The surface that this minibinder covers on its target, a GAF domain-containing protein, consists mostly of loops, with smaller contributions from strands and helices. All structures and binding effects described here are model predictions, and experiments might show otherwise.

Target sequence: MKISGKPEFESVKKDIDKLISTSKDRKAMMQKIAEYLHEEISYYDWVGFYLVEEEDVLSLGPYVGEPTVHTRISFGQGICGQAAAKKDTFVIQDVSKETNYLSCNAEVKSEIVLPVMKDGKILGELDIDSHSLAPFDDEDKKFLNWICNKLANSKIFLDGE

Starting binder: NLADLIIDEQFQREAQRLAREARETGDPELKRALKAVIASFMEWEEELDRRERRRTGRGGNSPYARRLARRRAAQ

Computed backbone of the complex, before any changes:
């Protein structure tokens, strides 16, 4: 039984580092990371990546959770689009207070979006939805930023572009 | 193409409307309608993949084909 609350982040980082270092396929690596986060952290109810494959457009990549129609998001649209446009992390502890939020699941209450950045460019985003209110704290942000930094500096992620 | 982008935007707008209203009201009929819109979108994306396959002779490099391949890998 997972206890509601934070995992042991050092153990989780070790597992993530192993997934990145042993993968030979960018999409499979990202899928395994999403599956791991979704399984290990009980309030990460949807975990996915968006990739910048067109100018000013995010394309849905690997994910775990309910299907979504938001498979293509313009910069500036919704939380993901705003994070891409600002090149900054967005933590939305209660989506019901947001007017520029792309909704596709009535159960989602909060969202965190972190850009994957390299040399001032946004390459993609890690996007996590939660069915809980205000679940994301500074430990979540720090851990997830660490993942995004590892991806941005991994050969397999950069070569898959 | 432009027609495909317009249809994509229409699915997104309808899903957004239904999801917001379902969250605000708790109405199970609106939740059901939302699931139906998402299901129709998935069928439409399958048809785009079939069209691309007929055009190129294989699952293509189009943005829609790549999205479908990513979604299948996630399932």
């Amino acid at each position: 039984m997972k206890i509601s609350g934070k995992p042991e982040f050092e153990s989780v980082k070790k597992d993530i580092d192993k997934l990145i270092s042993t993968s030979k396929d960018r999409k499979a690596m990202m899928q395994k990371i999403a599956e791991y986060l979704h399984e290990e952290i009980s309030y990460y109810d949807w975990v996915g990546f968006y990739l910048v494959e067109e100018e000013d457009v995010l394309s849905l990549g690997p994910y775990v959770g309910e299907p979504t129609v938001h498979t293509r998001i313009s910069f500036g649209q919704g939380i993901c689009g705003q994070a891409a446009a600002k090149k900054d992390t967005f933590v939305i502890q209660d989506v019901s207070k947001e007017t520029n939020y792309l909704s596709c699941n009535a159960e989602v209450k909060s969202e965190i979006v972190l850009p994957v950045m390299k040399d001032g460019k946004i390459l993609g985003e890690l996007d996590i939805d939660s069915h809980s209110l205000a679940p994301f704290d500074d430990e979540d942000k720090k851990f997830l930023n660490w993942i995004c930094n590892k991806l941005a500096n991994s050969k397999i992620f950069l070569d898959g572009e | 193409n432009l027609a495909d982008l317009i249809i994509d935007e229409q699915f997104q707008r309808e899903a957004q409307r239904l999801a917001r209203e379902a969250r605000e009201t708790g109405d199970p009929e609106l939740k059901r309608a939302l699931k139906a819109v998402i299901a129709s979108f998935m069928e439409w994306e399958e048809e785009l993949d079939r069209r691309e396959r007929r055009r190129t002779g294989r699952g293509g490099n189009s943005p829609y084909a790549r999205r479908l391949a990513r979604r299948r890998a996630a399932q």

Binder helices 1 and 2 cover two target stretches, P67 to T71 and L102 to V108, while helix 3 reaches target E53, G61, Y63 and T71. Each design is compared with the baseline, the best sequence so far.

Should Q12F+R71K be adopted, the target is predicted to be held more weakly. Binder Q12, in helix 1, hydrogen-bonds to target H70, which a phenylalanine side chain cannot do, and binder R71, in helix 3, rests against target Y63. The variant cannot be placed reliably, so either change could be responsible.

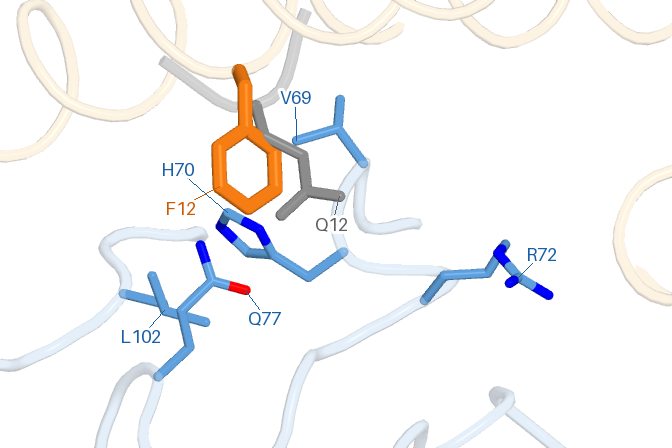
Q12F near target V69, H70 and R72, with the old side chain gray, the new one orange and target residues blue. Here and below, any dashes link polar atoms that lie close in one sampled model; the description keeps to bonds found in a majority of the models.

For L5Y+F41M, the prediction is that binding falls sharply. Binder L5, in helix 1, only grazes target R72, whereas F41, in helix 2, lies against target V69 and T71. Flexible methionine may replace that flat ring poorly, although there is no dependable structure to show it.

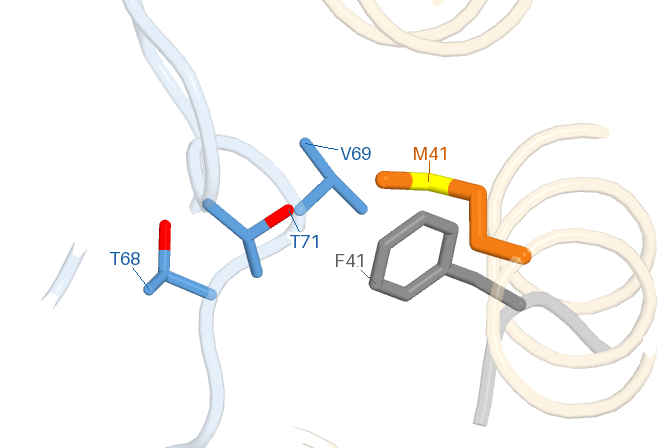
F41M beside target T68, V69 and T71.

The computed affinity of L5Q+R71W shows a large decline from the baseline. Glutamine makes binder position 5 polar, and tryptophan replaces the arginine beside target Y63 with a bulky, uncharged ring system. The binding arrangement is uncertain, leaving the cause unresolved.

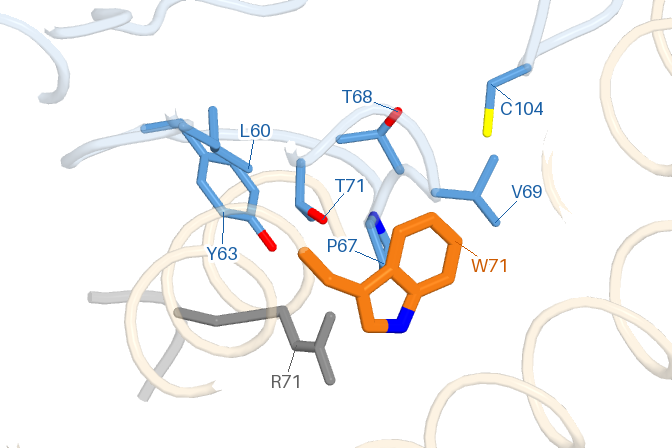
R71W overlaid on the earlier pose, near target Y63 and P67.

Here Q16F+R23I greatly lowers predicted binding. In helix 1, Q16 touches target H70 and L102, while R23 hydrogen-bonds to target S103 and the backbone of N105 and V108. No reliable complex emerges, but isoleucine's inability to make those bonds is a plausible cost.

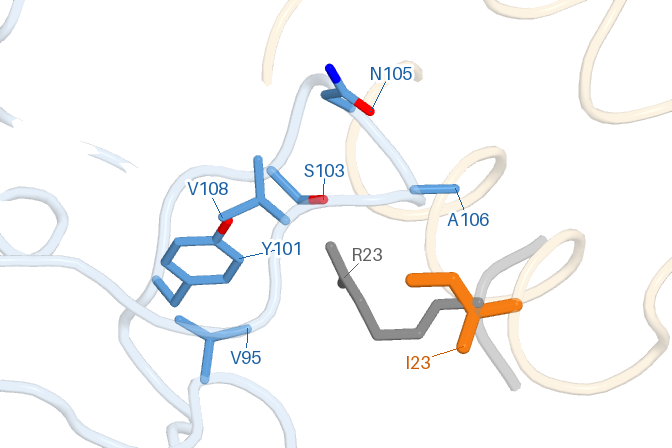
R23I overlaid on the earlier pose, near target S103, N105 and V108.

L34Y+R70A is expected to bind far more tightly than the baseline. In helix 2, L34 only brushes the target, whereas tyrosine packs against target C104 and N105 and bonds to the N105 backbone. In helix 3, R70 puts a positive charge near target K27, while alanine sits against K27 and P62. Added packing, relief of repulsion or both may help, and binder K35 also gains a salt bridge to target E66. Both changes enter the baseline.

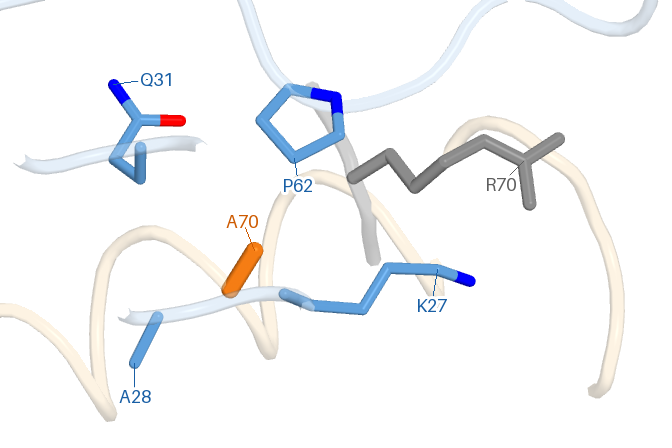
R70A near target K27 and P62, with the old binder overlaid on the new pose.

With K31G+R71E, the modelled hold on the target weakens. Glycine in helix 2 removes the salt bridge from K31 to target E107 and may destabilize the helix. Binder R71, which in this baseline meets target Q31 and bonds to the Y63 backbone, becomes a glutamate that scarcely reaches Q31. Either loss could matter.

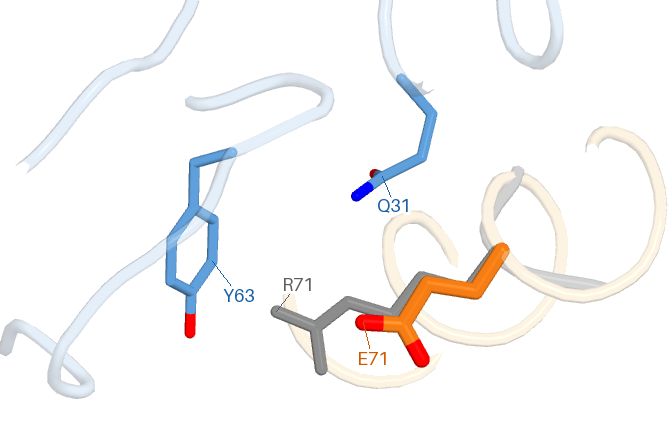
R71E beside target Q31 and Y63.

The call for Q12R+A73L is that predicted binding is down. Binder position 12 touches target V69 with either side chain. In helix 3, A73 fits against target A28, but leucine makes only glancing contact, and binder R67 and A74 lose packing. The larger residue may seat this helix less well.

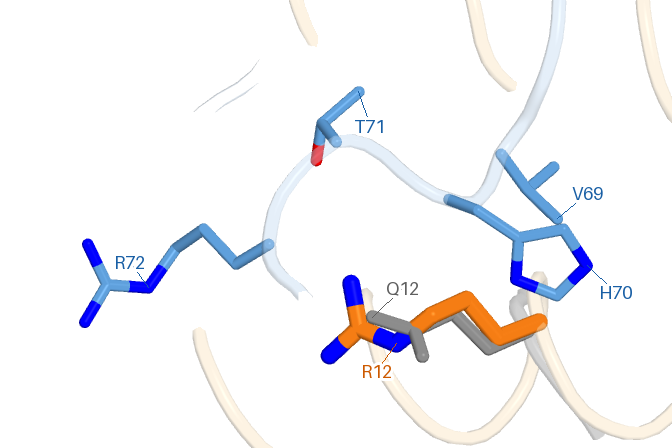
Q12R beside target V69, H70, T71 and R72.

In computed affinity, Q16N+K35R improves on the baseline. The shorter asparagine gives up target H70 but keeps its contacts with L102 and S103 and adds a hydrogen bond to the S103 side chain. In helix 2, R35 loses the lysine's salt bridge to target E66. The contacts point toward N16, though its effect is not isolated. Both changes are carried forward.

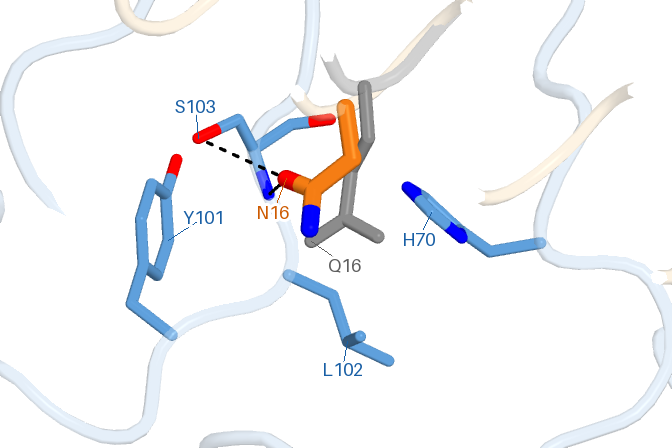
Q16N among target H70, Y101, L102 and S103.

Here D8E+Y34L raises predicted binding. In helix 1, D8 has no lasting target contact, while the longer glutamate reaches far enough to hydrogen-bond to target T71. Restoring binder L34 sacrifices the bond to target N105 but retains packing against C104. This design becomes the baseline, suggesting that tyrosine is dispensable and that R70A may have supplied much of their joint gain.

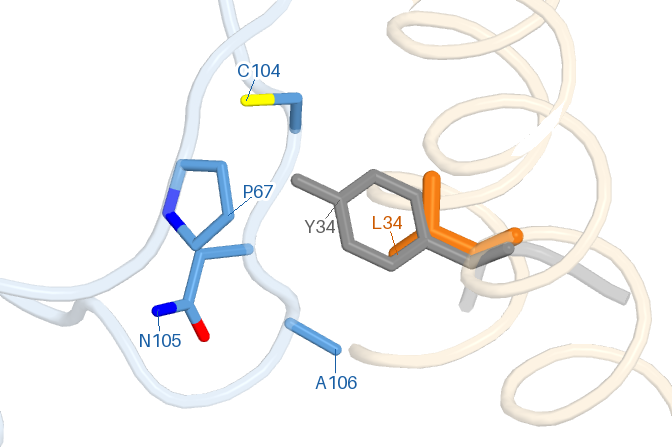
Y34L beside target C104, N105 and A106.

F41Q+A74S is expected to bind far more loosely than the baseline. Binder F41 covers target V69 and T71, and A74, in helix 3, touches target Y63. Polar replacements may suit these packing sites poorly, but the variant has no trustworthy placement.

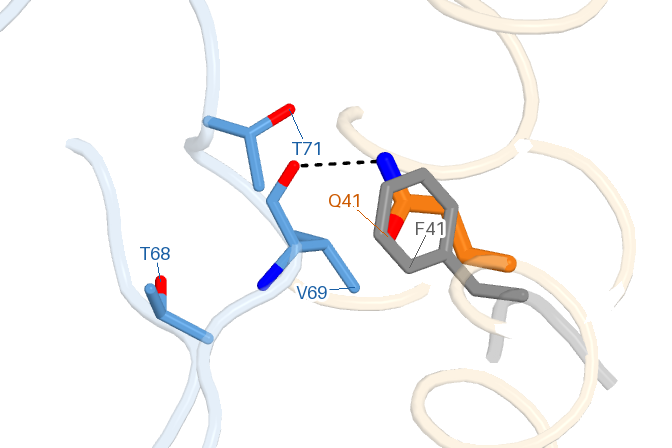
F41Q beside target T68, V69 and T71.

Should F41V+A74F be adopted, a much weaker hold is predicted. Valine keeps binder position 41 hydrophobic but lacks the ring's reach, while phenylalanine at 74 could crowd target Y63. Without a reliable complex, both explanations remain inferences.

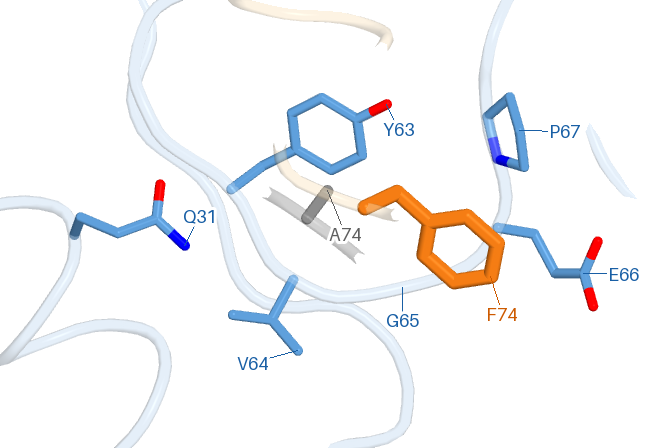
A74F near target Q31, Y63 and P67.

For Q12F+N16W, the forecast is a steep fall in binding. In the baseline, binder Q12 bonds to the target backbone at V69 and R72, and N16 does so at Y101 and S103. Large aromatic groups probably cannot reproduce the fit of these amides, though their placement is unresolved.

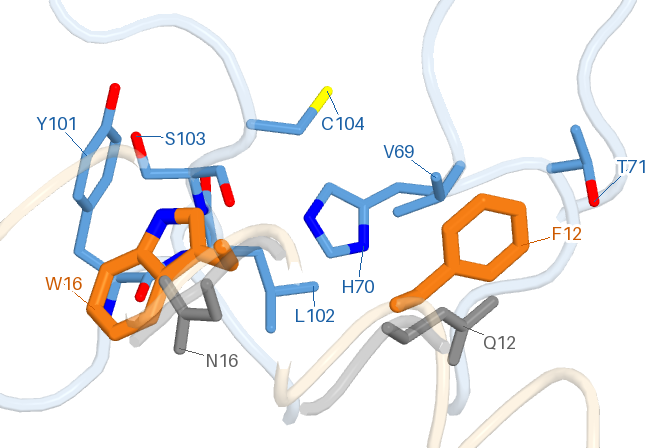
Q12F+N16W overlaid on the earlier pose, near target V69, H70, Y101 and S103.

The modelled affinity of N16V+F41L drops far below the baseline. Valine removes the amide facing the target loop around S103, and leucine removes the ring over target V69. No dependable arrangement is found, so the two costs cannot be separated.

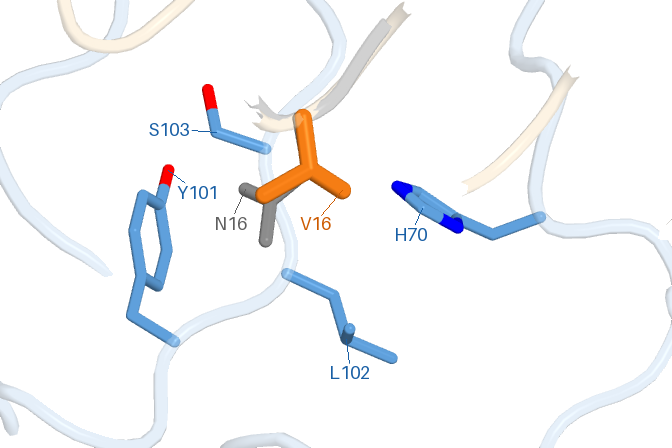
N16V among target H70, Y101, L102 and S103.

Here R23F+A69Q lowers predicted binding. Binder F23 packs against target S96, A106 and K109 but forfeits arginine's hydrogen bonds to S103 and the V108 backbone. In helix 3, Q69 bonds to target K27, where alanine had no steady partner. These gains apparently fail to repay the losses.

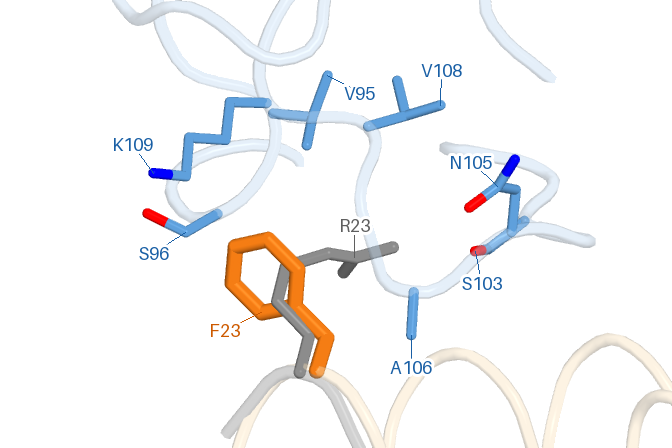
R23F near target S96, S103, A106, V108 and K109.

E46A+A74R is expected to be a looser binder than the baseline. Position 46, in helix 2, has no persistent target contact either way. Binder R74 loses alanine's packing against target Y63, and binder R67 and A73 lose hydrogen bonds to target T71 and Q31, suggesting that helix 3 is disturbed.

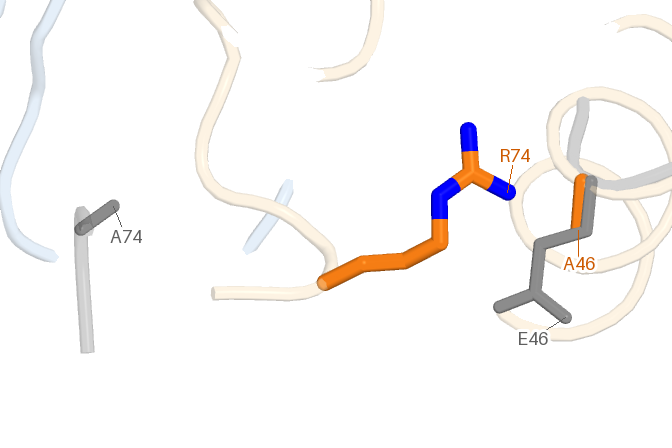
E46A+A74R, with the old binder overlaid on the new pose and no target residue near enough to draw.

With R23H+I38L, the target is predicted to be held less tightly. Binder H23 bonds to the backbone of target A106 in place of arginine's partners S103 and V108. Position 38, in helix 2, only skims the target with either residue, so histidine's shorter reach seems the likelier cause.

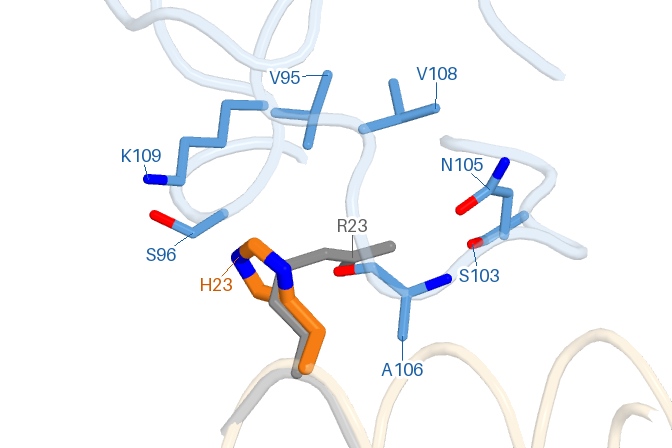
R23H near target S103, A106 and V108.

The call for A22Q+F41I is that computed binding is sharply down. Binder A22, in helix 1, hardly meets target A106, so suspicion falls on exchanging the F41 ring for branched isoleucine. The complex is too uncertain to confirm this.

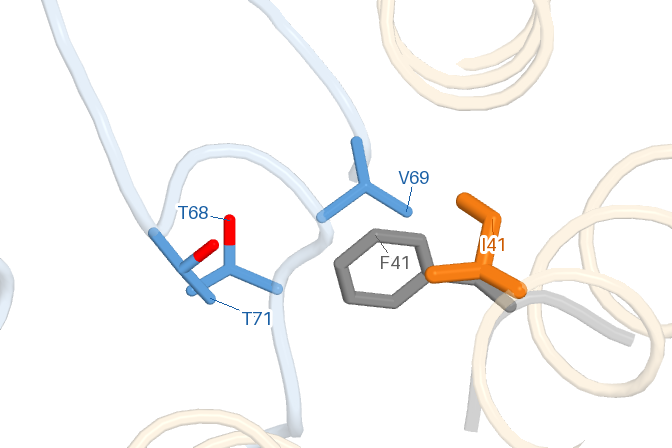
F41I overlaid on the earlier pose, beside target T68, V69 and T71.

Predicted affinity for K31R+F41K shows a large decline from the baseline. Binder R31 preserves the salt bridge to target E107. Binder K41 still touches target V69 and hydrogen-bonds to its backbone and to T71, but binder Q12 loses its hold on V69. New polar bonds appear to be a poor trade for aromatic packing.

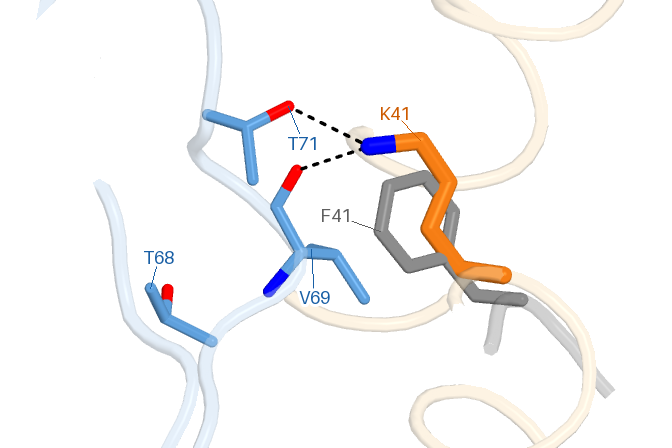
F41K beside target T68, V69 and T71.

The best design overall carries D8E+Q16N+K35R+R70A and is predicted to bind far more tightly than the start.

Final binder: NLADLIIEEQFQREANRLAREARETGDPELKRALRAVIASFMEWEEELDRRERRRTGRGGNSPYARRLAARRAAQ

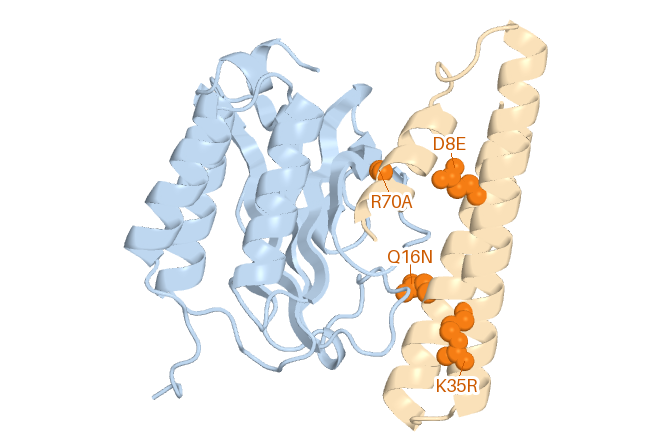
The final complex, with the target pale blue, the binder pale orange and side chains that differ from the start as orange spheres.

Against this target, the predictions favor an aromatic contact supported by hydrogen bonds to the loops. Binder F41 supplies that contact on target V69 and T71. Every design replacing it fares far worse, although each also carries a second change. Along helix 1, the preferred residues are polar and of suitable length: E8 for target T71, Q12 for the V69 and R72 backbone, N16 for Y101 and S103, and R23 for S103 and V108.

Elsewhere on the binder, the predictions favor a positive charge at 31 opposite target E107, accept leucine at 34 against target C104, and prefer small residues at 70, 73 and 74. Because the changes come in pairs, these preferences are inferences. They argue against aromatic bulk at binder positions 12 and 16, against replacing R23 or F41, and against a positive charge beside target K27.